# Editing a nanobody against a DUF5655 domain-containing protein

The target is a DUF5655 domain-containing protein: MNLQASGAADCVEARWQRLPTTWRLMHERGGSPVLSRGVLALIEAASAEPSLRRLYPFTTRFTLWFSARTSHPFEVVAPAVEPLPGGRFQVLSPTRKRVIGEADTARAAVALVVAGLAQAPYSDPDSDPDADSDPDA

The starting nanobody binder, numbered sequentially rather than by an antibody scheme: QVQLQESGGGLVQPGGSLRLSCAASGDISSLHLLGWYRQSPGKQRELVATIRSDGVAAHVYSVKGRFTISRENAKNAWYLQMNSLKPEDTGVYYCHALDDSDRNSWGQGTQVTVSS

All structures and binding effects here are computed, not measured.

## Trial 1: p.Asp54Thr

If we introduce p.Asp54Thr, we see looser predicted binding than with the starting design. Asp54, in the binder's CDR2 loop, forms a salt bridge with target Arg107. Threonine has no charge to offer, and the variant cannot be placed reliably on the target, which suggests that the bridge helps anchor it. The starting design remains the running best.

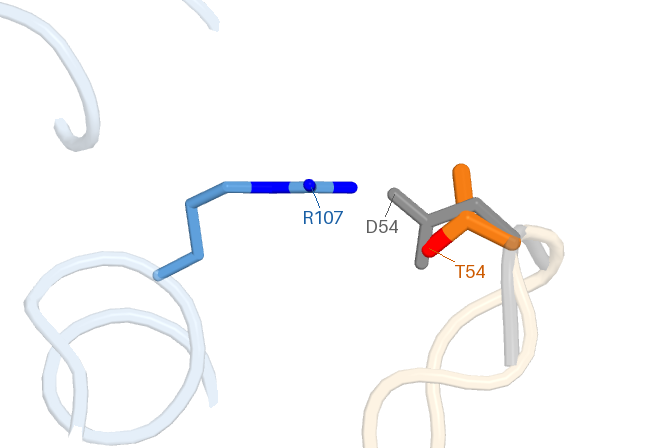
The p.Asp54Thr variant laid onto the earlier pose near target Arg107, with the old side chain gray, the new one orange and target residues blue. Each close-up shows one of several predicted models, with close polar atoms joined by dashes; the text counts only contacts that most of the models share.

## Trial 2: p.Asp102Gly

The predicted effect of p.Asp102Gly on binding, judged against the running best, is neutral. Binder Asp102, in CDR3, rests against target Ser51 and forms a salt bridge with target Arg54. Glycine keeps neither contact, and binder His32 stops leaning on target Glu49. This bridge seems dispensable, perhaps because it only just repays the cost of pulling water off the charges. The edit is not kept.

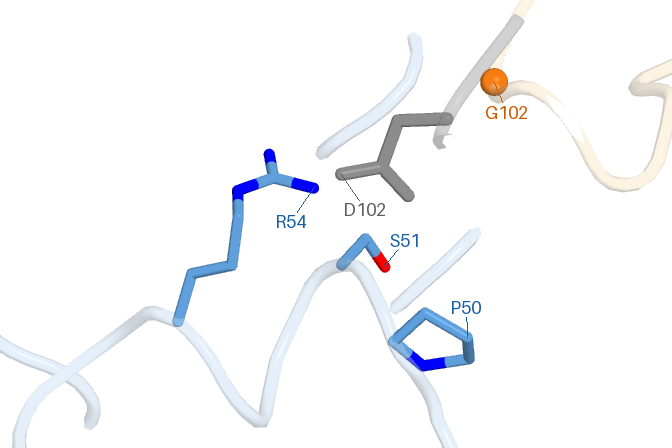
Close-up of p.Asp102Gly with target Pro50, Ser51 and Arg54.

## Trial 3: p.Leu33Val

The p.Leu33Val variant is predicted to bind much less tightly than the running best. Binder Leu33, in CDR1, lies against Val114 and Ala115 on a target helix. With valine, no dependable binding arrangement emerges. Valine is shorter and branches right beside the backbone, so it may fit this patch poorly. Leucine stays.

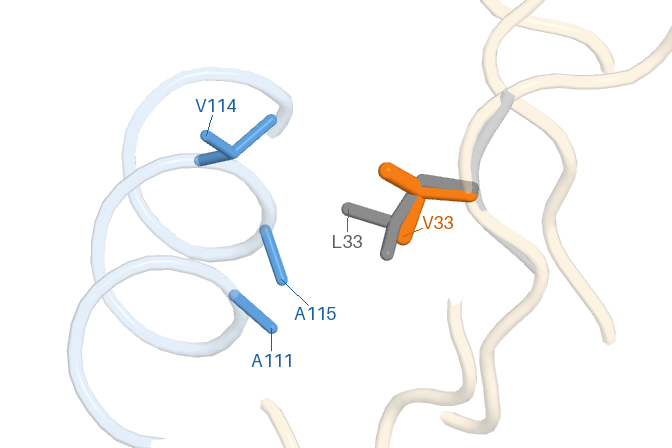
The p.Leu33Val variant laid onto the earlier pose, with target Ala111, Val114 and Ala115.

## Trial 4: p.His32Tyr and p.Asp54Gln

With p.His32Tyr and p.Asp54Gln together, binding is expected to fall sharply relative to the running best. Binder His32, in CDR1, hydrogen-bonds to target Glu49, while binder Asp54 pairs with target Arg107. The variant puts a larger ring at the first site and removes the charge at the second, and its position on the target becomes uncertain. Either edit could be responsible, and both are dropped.

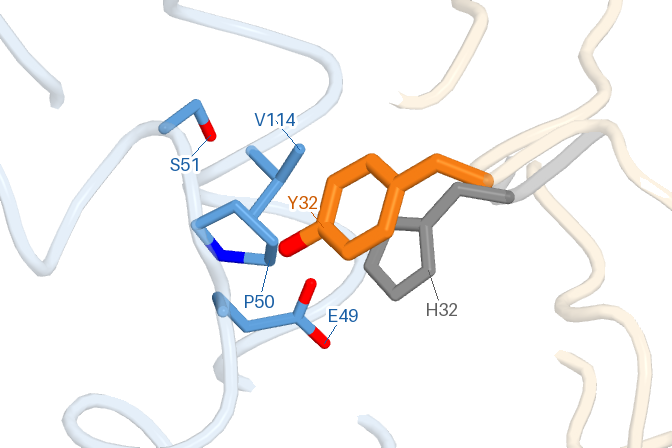
The p.His32Tyr edit, with the variant laid onto the earlier pose near target Glu49, Pro50, Ser51 and Val114.

## Trial 5: p.Ile28Val

Introduce p.Ile28Val and you get a large improvement in predicted binding. Neither side chain at this CDR1 position makes lasting contact with the target. Elsewhere, binder Thr50 gains contact with target Leu112, and binder His32 no longer rests against target Glu49. These small shifts do not explain so large a gain, though a change in how CDR1 settles is one possibility. This variant becomes the running best.

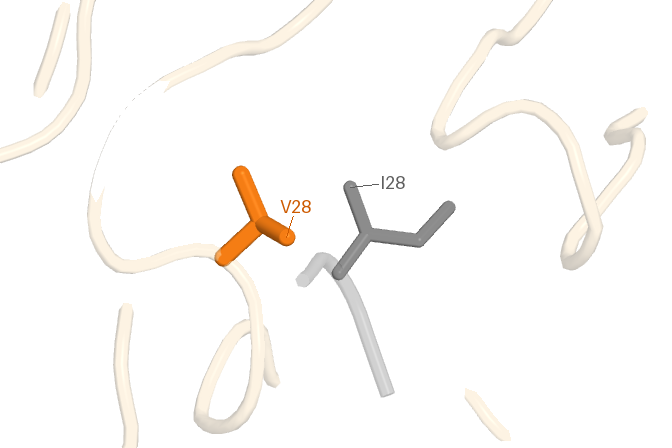
Close-up of p.Ile28Val, with no target residue near enough to draw.

## Trial 6: p.Asp102Val

If we make the edit p.Asp102Val, the prediction is tighter binding than the running best. Here binder Asp102 touches target Ser51, hydrogen-bonds to its backbone and pairs with target Arg54. Valine gives up the polar bonds and nestles against target Pro50 and Ser51, while binder His32 regains its close fit with target Glu49. Covering the proline ring with a nonpolar group appears to be worth more than the salt bridge. Val102 joins Val28 in the running best.

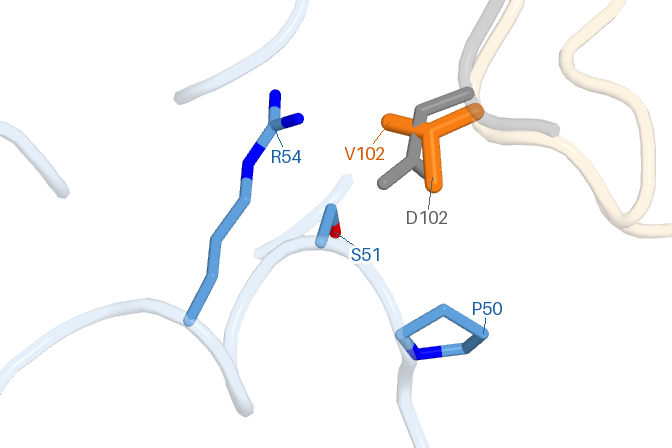
Close-up of p.Asp102Val with target Pro50, Ser51 and Arg54.

## Trial 7: p.Val56Trp

The computed effect of p.Val56Trp, judged against the running best, is a large reduction in binding. Binder Val56, in CDR2, sits against target Arg107 and Ala108. With tryptophan there, the modelled complex has no trustworthy arrangement. The big double ring probably needs more room than this spot allows, so valine stays.

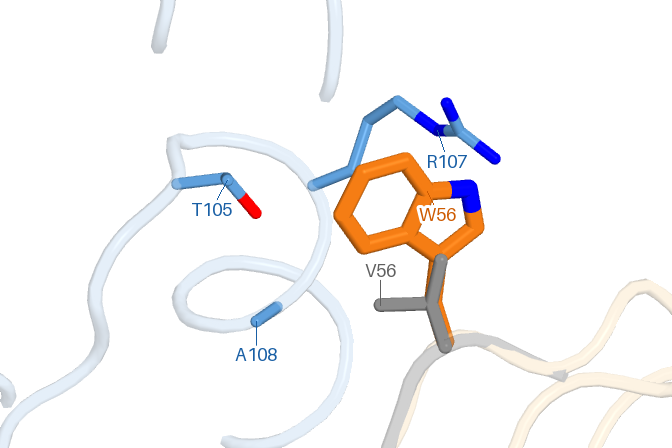
The p.Val56Trp variant laid onto the earlier pose, with target Thr105, Arg107 and Ala108.

## Trial 8: p.Arg103Glu

The p.Arg103Glu variant is predicted to bind about as tightly as the running best. Neither residue at this CDR3 position holds a contact with the target, which may be why reversing the charge matters so little. A new contact between binder Gln44 and target Ser123 brings no evident benefit. The edit is set aside.

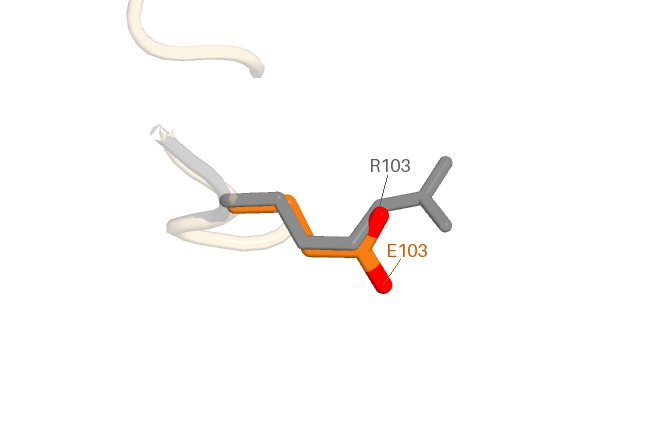
Close-up of p.Arg103Glu, with no target residue within drawing range.

## Trial 9: p.Leu98Met

With p.Leu98Met, binding is expected to decrease relative to the running best. Binder Leu98, in CDR3, only grazes target Val114, whereas methionine presses against it more fully. The contacts therefore do not explain the loss. Leucine's branched, less flexible side chain may support the loop better, and it stays.

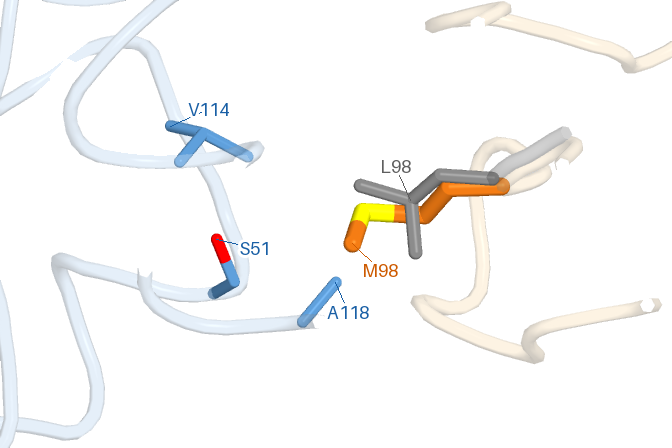
Close-up of p.Leu98Met with target Ser51, Val114 and Ala118.

## Trial 10: p.Leu98Gly

Introduce p.Leu98Gly and you get a steep decline in predicted binding. Glycine removes the side chain that brushes target Val114 and loosens the backbone, and the binder's placement becomes unreliable. Together with the methionine result, this suggests that binder Leu98 matters more for shaping CDR3 than for touching the target. The running best is unchanged.

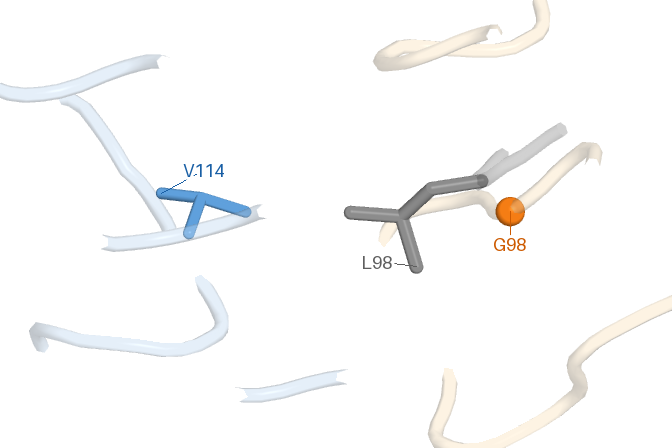
Close-up of p.Leu98Gly with target Val114.

## Trial 11: p.Leu31Ile

If we introduce p.Leu31Ile, predicted binding holds steady against the running best. Neither residue at this CDR1 position stays in touch with the target, and the swap preserves size and nonpolar character. The interface seems to have little reason to respond, and the edit is not carried forward.

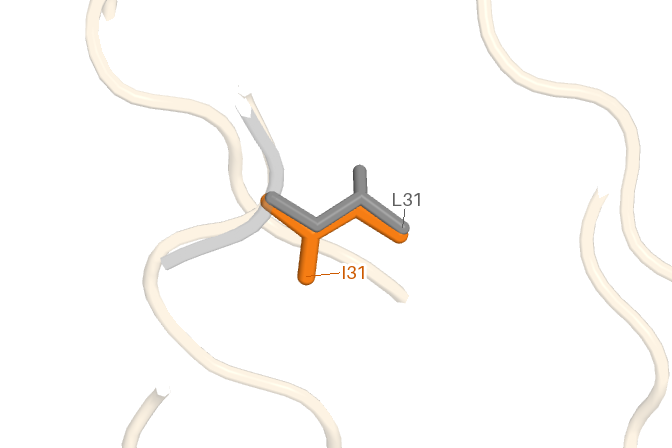
Close-up of p.Leu31Ile, with no target residue close enough to show.

## Trial 12: p.Thr50Val

Judged against the running best, the modelled effect of p.Thr50Val on binding is neutral. Binder Thr50, in CDR2, meets target Ala111, Leu112 and Ala115, and valine meets the same residues. The two side chains have nearly the same shape, so fit seems to matter more here than threonine's hydroxyl. Threonine is retained.

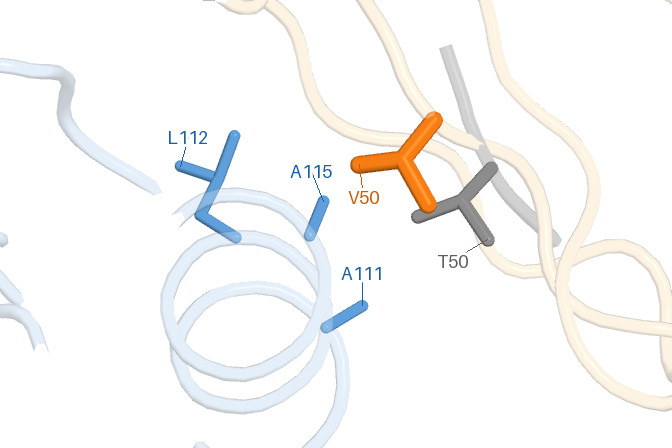
Close-up of p.Thr50Val with target Ala111, Leu112 and Ala115.

## Trial 13: p.Leu33Ile and p.Val56Asp

The variant carrying p.Leu33Ile and p.Val56Asp is predicted to bind far less tightly than the running best. Binder Ile33 keeps target Val114 but trades Ala115 for Ala111. Binder Asp56 keeps target Ala108, leaves Arg107 and hydrogen-bonds to Thr105.

Elsewhere, binder Arg52 gains contact with target Arg107, including a hydrogen bond to its backbone, and binder Lys64 forms a salt bridge with target Glu102. However, binder Leu47 loses its backbone hydrogen bond to target Gln119, and binder Thr50 lets go of target Ala115. The new polar bonds apparently cannot make up for a poorer seat on the helix. The edits' effects cannot be separated, and neither is kept.

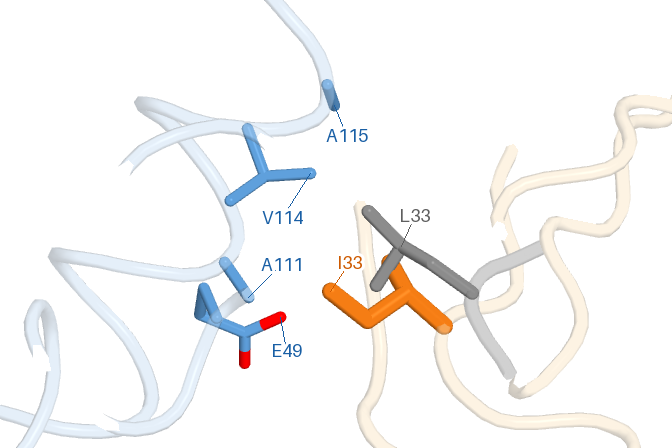
Close-up of p.Leu33Ile with target Glu49, Ala111, Val114 and Ala115.

## Trial 14: p.Val102Ser

With p.Val102Ser, binding is expected to weaken relative to the running best. Serine hydrogen-bonds to the backbone of target Ser51 but loses valine's snug contact with Pro50 and Ser51. Binder His96 also picks up contact with target Ala118. As with aspartate, a polar bond here seems a poor substitute for nonpolar cover, so Val102 stays.

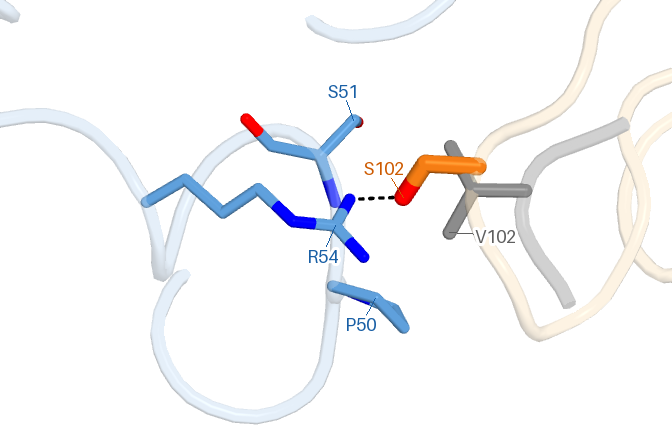
Close-up of p.Val102Ser with target Pro50, Ser51 and Arg54.

## Trial 15: p.Leu33Gln and p.Asp100Tyr

Introduce p.Leu33Gln and p.Asp100Tyr and you get an improvement in predicted binding over the running best. Where binder Leu33 touches target Val114 and Ala115, glutamine lies along Ala111 and Val114 and hydrogen-bonds to the Ala111 backbone. In CDR3, binder Tyr100 only skims target Pro50, as the aspartate does. The new hydrogen bond is a plausible contributor, but neither edit is tried alone, so neither can take the credit. Both are carried forward.

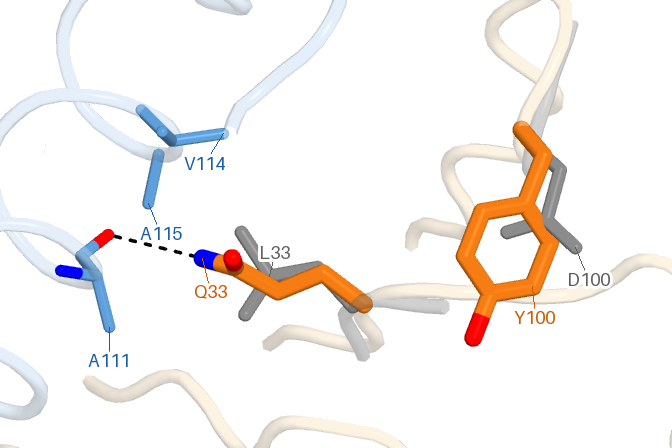
Close-up of p.Leu33Gln and p.Asp100Tyr with target Ala111, Val114 and Ala115.

## The overall best design

The best design combines p.Ile28Val, p.Leu33Gln, p.Asp100Tyr and p.Asp102Val. It is predicted to bind much more tightly than the starting design, and its interface is modelled with confidence.

Its sequence: QVQLQESGGGLVQPGGSLRLSCAASGDVSSLHQLGWYRQSPGKQRELVATIRSDGVAAHVYSVKGRFTISRENAKNAWYLQMNSLKPEDTGVYYCHALDYSVRNSWGQGTQVTVSS

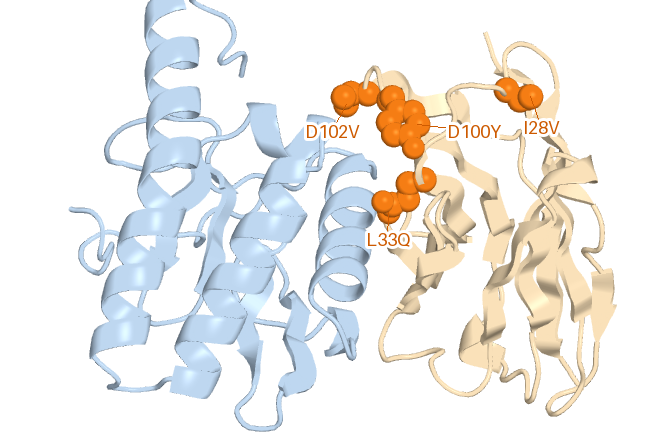
The whole final complex, with the target pale blue, the binder pale orange and side chains that differ from the start as orange spheres.

## What this target wants from a binder

The predictions favor a close fit along the target helix from Arg107 to Ala115, made by binder positions 33, 50, 56 and 58. Position 50 accepts threonine or valine, and position 56 does best with compact, nonpolar valine. Position 33 works with leucine, or with glutamine alongside Tyr100. Both have more room beside the backbone than valine and isoleucine, which appear only in much weaker predicted binders.

Polar contacts surround that core. The predictions favor keeping binder Asp54 opposite target Arg107, and the best design retains binder His32 and Arg52 against target Glu49. Its framework residues Tyr37, Leu47 and Tyr61 hydrogen-bond to target Ala115, Gln119 and Ile100 respectively, though no trial edits them.

In CDR3, the predictions favor a small nonpolar side chain at binder position 102, against target Pro50 and Ser51, and leucine at 98. In CDR1, they favor valine at 28, for reasons the contacts leave open. They argue against neutralizing binder position 54, adding a bulky ring at 56, putting glycine or methionine at 98, or trading the nonpolar fit at 102 for a polar bond.